A cysteine on one helix of the target, the putative HAD-hydrolase yfnB from Lachnospiraceae, sits where both helices of a 67-residue minibinder meet its surface. All structures and binding effects here are computed, not measured, and may be mistaken.

Target sequence: MCQLYQTSLGEDCTPIHDALRVCSILHERGYKVSIITNGRSTTQHSRLSHSELTPMISDLFISEELGCQKPKKEFFDAVFSKLQISVSKALVIGDSLTSDIIGGIQYGIDTCWFNPNGSDNTMSQAPTYEIKQLSELLSIL

Starting binder: SPRNYNIIFSLRAFMRLISAAMRSFEEVMRRRRREGDDDDEEEERRERRVFAYFMALGLRVMRHVSQ

Co-folded model of the target and the binder:
Amino acid sequence: MCQLYQTSLGEDCTPIHDALRVCSILHERGYKVSIITNGRSTTQHSRLSHSELTPMISDLFISEELGCQKPKKEFFDAVFSKLQISVSKALVIGDSLTSDIIGGIQYGIDTCWFNPNGSDNTMSQAPTYEIKQLSELLSIL
Amino acid sequence: SPRNYNIIFSLRAFMRLISAAMRSFEEVMRRRRREGDDDDEEEERRERRVFAYFMALGLRVMRHVSQ
């Protein structure tokens, strides 16, 4: 019963603010995107790290390859040294307060906290943006 | 107001965007079949290109990172 209601009432409003439209904006407006992770690298000697990822991906930063990890300043030093962009022109988007958001705040980067579960911000400082759905990036981009 | 940001995603947030985009694409296509609206071929073609692009991108990123 509730699904029939949702199908008839909410069908057009929700899709126009969804994640696919965010991807369209990123692609069509030529946003340069980098990815950061404290994960492990699978690339050994292949030199695929020339980052022949698609034209949209500026670079991929893996803590294991850098020898330091989020939220440490050294991690972000390496990121901005490679990207050669102004810190004031960057936005970090992540779900981890203790790595992505505190690391970005401490480094002076604008931050967007993806908080789908509505968790409380346990830090003394607030992120620049807080969103519950990634489609809310439409109002930021 | 729009900002011309250089975007830095955590890997998890990026993969969540890709996953949500996949669900969104599937829902849009399913809705169009139910409603019988096949008139907007250009919009559907654009959506397929964007979707395919980000799926390929997500797969390439995951080749470089392991959990």
């Amino acid at each position: 019963m509730c699904q029939l209601y949702q199908t008839s009432l909410g069908e057009d409003c929700t899709p126009i603010h969804d994640a696919l439209r965010v991807c369209s904006i990123l692609h069509e407006r030529g946003y340069k995107v980098s990815i950061i992770t404290n994960g492990r690298s699978t690339t050994q000697h292949s030199r695929l790290s020339h980052s022949e990822l698609t034209p949209m991906i500026s670079d991929l930063f893996i803590s294991e390859e850098l020898g330091c990890q989020k939220p440490k300043k050294e991690f972000f030093d390496a990121v901005f040294s490679k990207l050669q962009i102004s810190v004031s022109k960057a936005l970090v988007i992540g779900d981890s307060l203790t790595s992505d958001i505190i690391g970005g705040i401490q480094y002076g980067i604008d931050t967007c906290w993806f908080n789908p579960n509505g968790s409380d911000n346990t830090m003394s400082q607030a992120p620049t943006y807080e969103i519950k759905q990634l489609s809310e990036l439409l109002s930021i981009l | 107001s729009p900002r011309n940001y250089n975007i830095i995603f955590s890997l998890r947030a990026f993969m969540r965007l890709i996953s949500a985009a996949m669900r969104s694409f599937e829902e849009v296509m399913r809705r169009r079949r139910r409603e019988g609206d096949d008139d907007d071929e250009e919009e559907e073609r654009r959506e397929r290109r964007v979707f395919a692009y980000f799926m390929a991108l997500g797969l390439r990123v995951m080749r470089h990172v392991s959990q």

That cysteine is C23, and binder residues L17, V50 and F54 gather around it. The binder's strand, N6 to S10, runs between the target strands carrying S34 and I93, pairing with both through backbone hydrogen bonds. Every replacement is made in the binder, and each trial is compared with the working design, the best so far.

Problem: What happens when the starting binder takes Y5F, I7F, F54I and H64L together?

Solution: The variant scores below the start and is set aside. Without its hydroxyl, position 5 loses hydrogen bonds to target D110 and Y129. The smaller I54 keeps target C23 but gives up L26, H27 and M56, although F7 now reaches L26. Either loss could contribute, but neither is isolated.

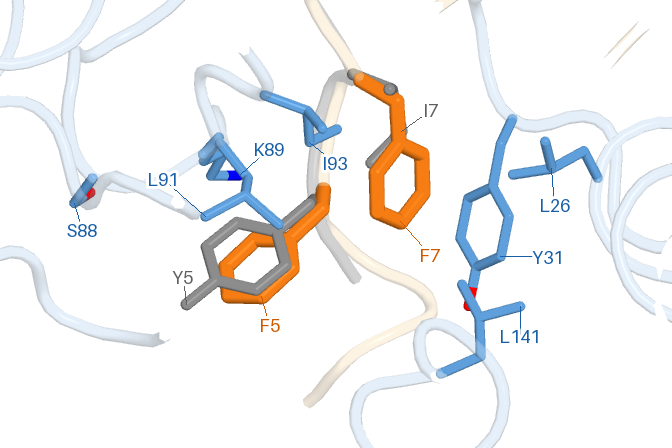
I7F and Y5F near target L26, Y31 and L91, with old side chains gray, new ones orange and target residues blue. In every panel, a dashed line is a polar contact in that particular model; the discussion ignores those that don't recur across predictions.

Problem: How does the binder fare with L11E and A13V in its first helix, plus F54W and H64R in its second?

Solution: This is a predicted gain, and it becomes the working design. E11 hydrogen-bonds to target T37, and V13 lies against target G94, D95 and F114. W54, whose ring has a donor that phenylalanine lacks, hydrogen-bonds to the backbone of target C23, while R64 forms a salt bridge with target E65. These additions plausibly outweigh losses such as the bridge from binder R46 to target E28, but no single replacement can claim the credit.

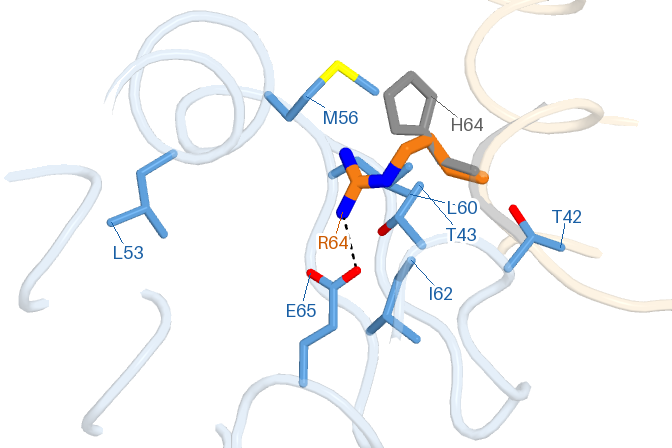
H64R beside target T42, L60, I62 and E65.

Problem: What does N6Y do at the start of the binder's strand?

Solution: Predicted affinity hardly moves, so N6 stays. Tyrosine adds a hydrogen bond to target S34 and contact with K32 and L83. Both residues pair with the backbone of target K89 and L91, which may matter more than the side chain.

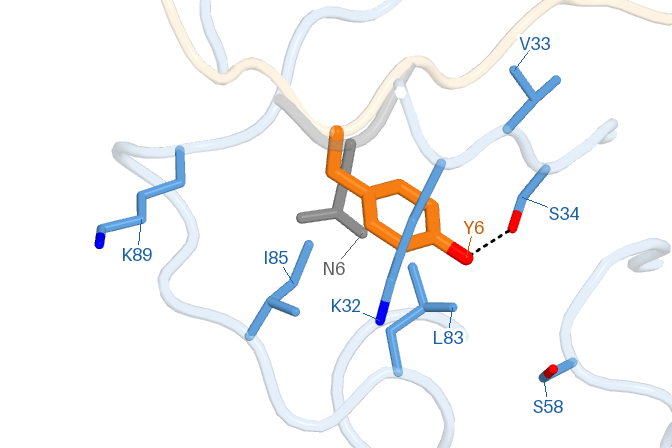
N6Y among target K32, S34, L83 and I85.

Problem: Suppose E11Q removes a charge from the first helix. What follows?

Solution: The two designs score about level, and E11 remains. Glutamine preserves the hydrogen bond to target T37 and the backbone pairing with I36, suggesting that the charge is dispensable.

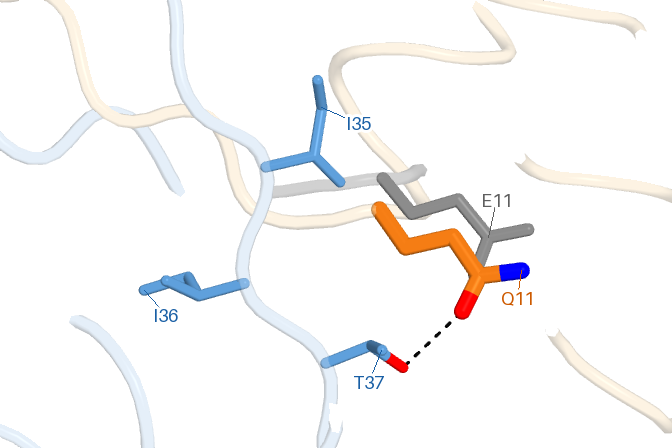
E11Q next to target I35, I36 and T37.

Problem: And if L57A shortens a side chain in the second helix?

Solution: No real change in affinity is expected, and L57 is kept. Leucine touches target I35, whereas alanine meets target M56 and I57, so a small rearrangement may compensate for the missing bulk.

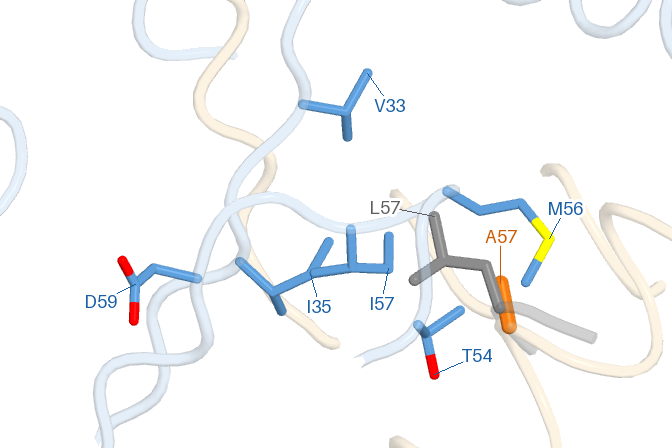
L57A with target I35, M56 and I57.

Problem: How does the complex respond to L17K in the first helix?

Solution: The replacement is predicted to destabilize it severely, and L17 stays. Leucine nestles among target A19, V22, C23 and L134, while the lysine variant cannot be placed reliably. The likely reason is the cost of burying a charge in this nonpolar patch.

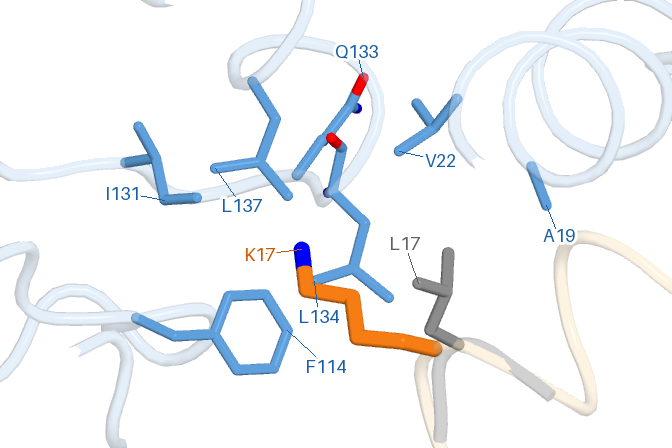
L17K laid onto the earlier design's pose, near target A19, V22 and L134.

Problem: What comes of Y5L, in the loop before the binder's strand?

Solution: It is neutral in the prediction and is not adopted. Leucine loses tyrosine's contacts with target Y31 and K89 but retains the backbone pairing with K32. The ring appears to add little.

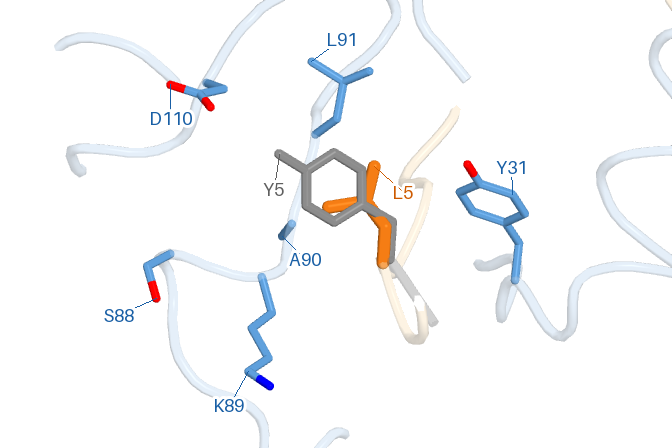
Y5L beside target Y31, K89 and L91.

Problem: Where do Y5M, E11D, L17N and V65N leave the design?

Solution: They bring a large predicted loss and are dropped. No dependable binding arrangement emerges. Polar asparagine replaces both L17, by target C23 and L134, and V65, by target T37 and I62. The earlier lysine result makes position 17 a suspect, though this trial cannot separate the four.

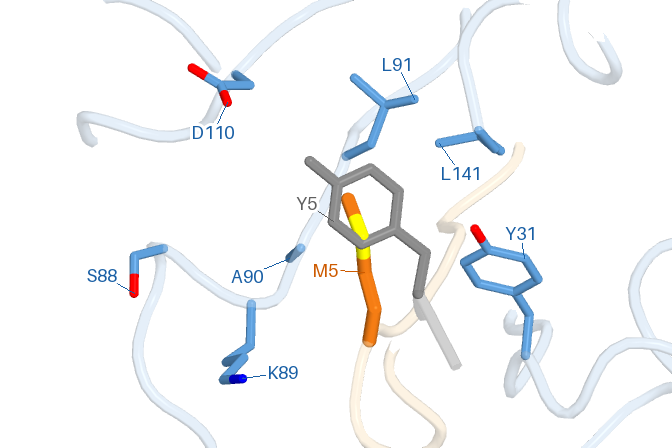
Y5M near target Y31, K89 and D110.

Problem: What should we expect from S10W, F14M, Y53T and S66Y, spread along the binder?

Solution: The variant scores far below the working design, which stands. Its position on the target is uncertain, so new contacts cannot be read. S10 pairs with target I93 at the end of the binder's strand, where tryptophan may not fit. Disturbing F14 on target I35 or Y53 on target H27 could also matter.

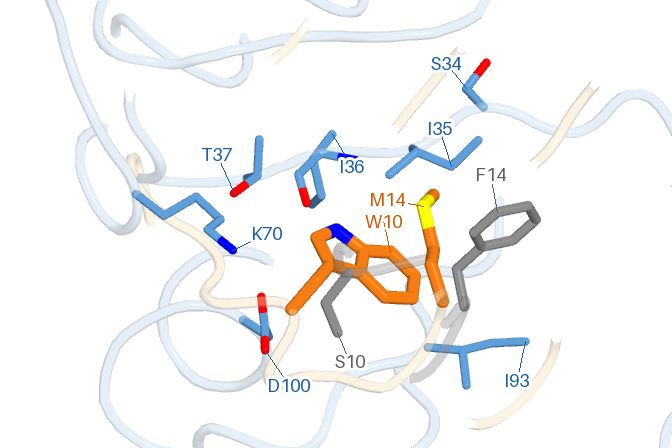
S10W and F14M laid onto the earlier design's pose, near target I35, K70 and I93.

Problem: A21L enlarges a side chain in the first helix. With what result?

Solution: It is expected to enhance affinity and joins the working design. Alanine touches target A19, whereas leucine extends to L20 and C23, probably covering more nonpolar surface on that helix. Elsewhere, binder R46 regains its salt bridge with target E28, and binder E47 meets target L20.

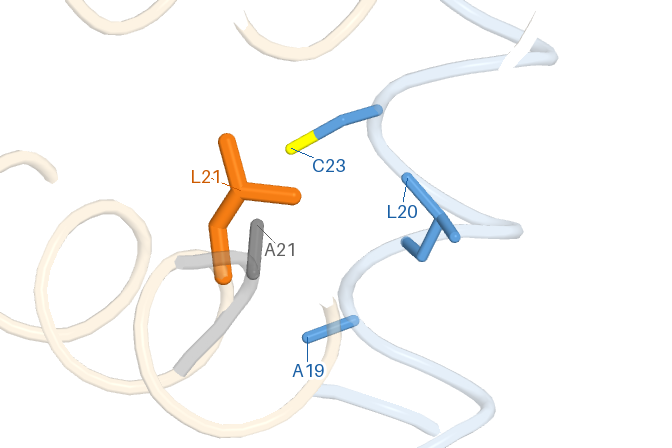
A21L against target A19, L20 and C23.

Problem: What is the effect of I7F in the strand with R12N, R23A and S24K in the first helix?

Solution: The set is expected to reduce affinity and is left behind. N12 loses the salt bridge to target D95, and K24 lacks serine's hydrogen bond to the backbone of target I16. F7 adds target L26, while position 23 has little contact to lose. The missing polar bonds are a reasonable, unproven explanation.

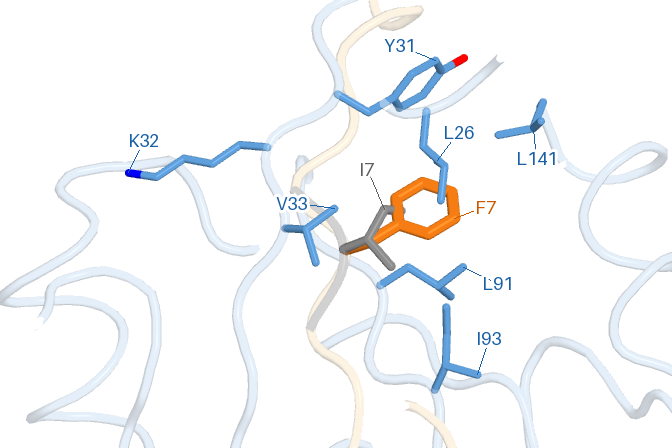
I7F among target L26, Y31, L91 and I93.

Problem: Does S66G, near the binder's end, change anything?

Solution: Modelled stability is about the same, and S66 remains. Glycine gives up some contact with target R40 but keeps the backbone hydrogen bonding to it, which requires no side chain.

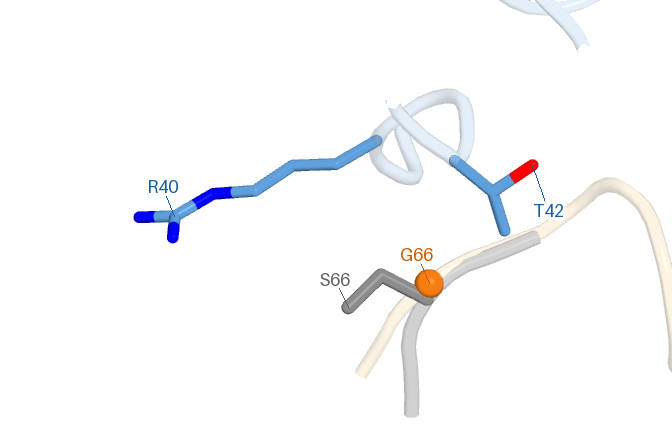
S66G beside target R40 and T42.

Problem: How do F9I in the strand and V13A, F14Y and R16K in the first helix work out?

Solution: The predicted loss is large, and none is kept. I9 maintains the strand pairing but no longer reaches target L26 and V33, and A13 withdraws from target D95 and F114. Y14 still meets target I35, and K16 gains a salt bridge to D95. Thinner packing may cost more than that bridge repays.

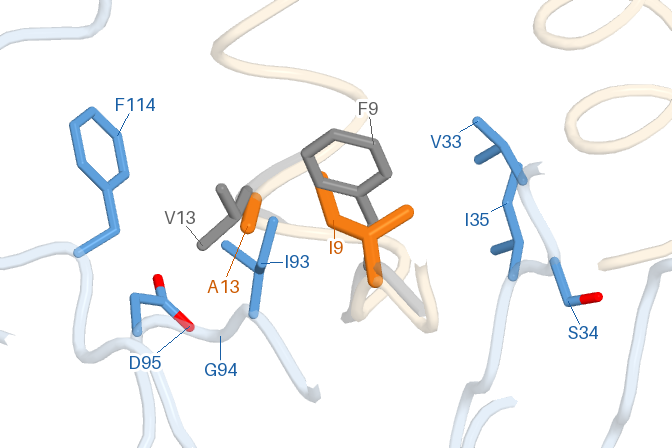
F9I and V13A with target V33, I93, G94 and F114.

Problem: What about N6D, F14Y, A20G and R60K, across the strand and both helices?

Solution: Together they are predicted to destabilize the complex, so the working design holds. D6 loses target A90, and K60 only grazes target M56. Such modest changes do not clearly explain the result, although glycine at position 20 might loosen the binder's helix.

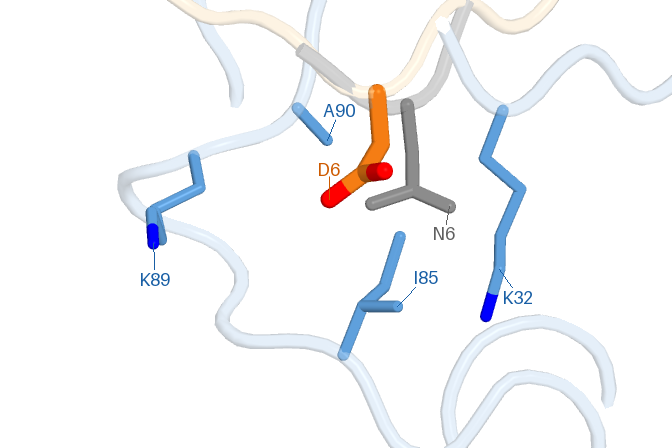
N6D near target K32, I85, K89 and A90.

Problem: Consider F9H, L21H, S24T and R60G. How does this combination compare?

Solution: It scores far below the working design and is discarded, with no trustworthy bound structure. Histidine brings polarity to where F9 meets target L26, V33 and I93, and where L21 meets target L20 and C23. That mismatch is a plausible cause, though the other replacements may share the blame.

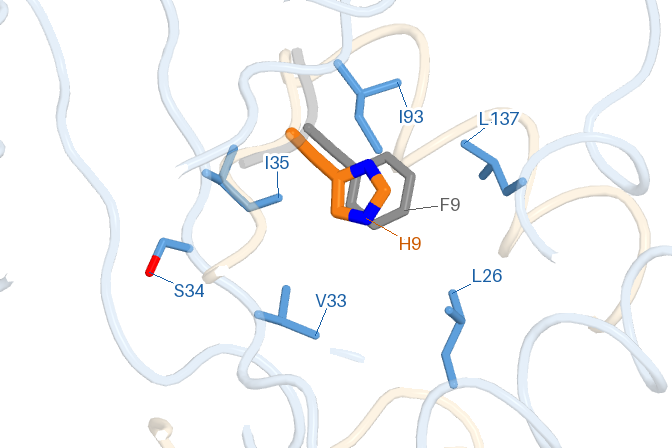
F9H amid target L26, V33 and I93.

Problem: What results from I7F, S10H, E11S and R12Q, running from the strand into the first helix?

Solution: Affinity is expected to fall sharply, and the set is rejected. Q12 loses the salt bridge to target D95, while S11 still hydrogen-bonds to target T37. H10 gains a hydrogen bond to target K70, and F7 reaches target L26 as binder F9 loses it, which may reflect crowding. I7F appears only in losing combinations, but is never tested alone.

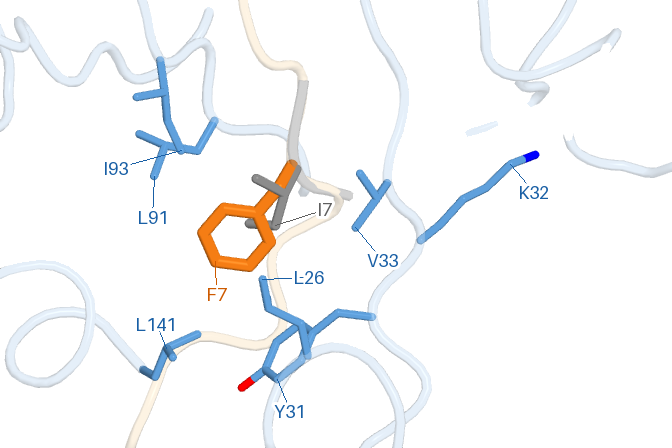
I7F with target L26, Y31, V33 and L141.

The best design overall carries L11E, A13V, A21L, F54W and H64R. It scores above the start, and its interface is confidently predicted.

Final binder: SPRNYNIIFSERVFMRLISALMRSFEEVMRRRRREGDDDDEEEERRERRVFAYWMALGLRVMRRVSQ

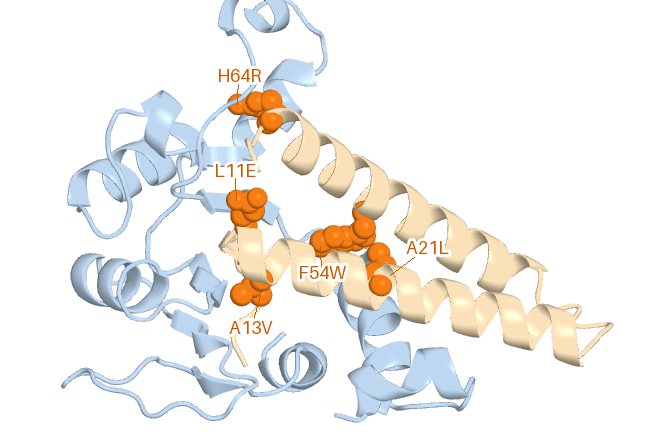
The whole final complex, with the target pale blue, the binder pale orange and side chains that differ from the start as orange spheres.

What, then, does this target want? The predictions favor a binder strand at positions 6 to 10 paired along both edges, with nonpolar I7, I8 and F9 and probably a small residue at 10. Around target C23 they favor leucine at binder positions 17 and 21, the preferences best supported by single replacements. Combined replacements more tentatively support V13, W54, a hydrogen-bonding side chain at 11 for target T37, and arginines at 12 and 64 facing target D95 and E65.

Binder positions 5, 6, 57 and 66 tolerate the single replacements tried. The predictions argue against a charge like lysine's at 17 and, less directly, against polar residues at 9, 17 or 21, a smaller side chain at 9, and bulky rings at 7 or 10.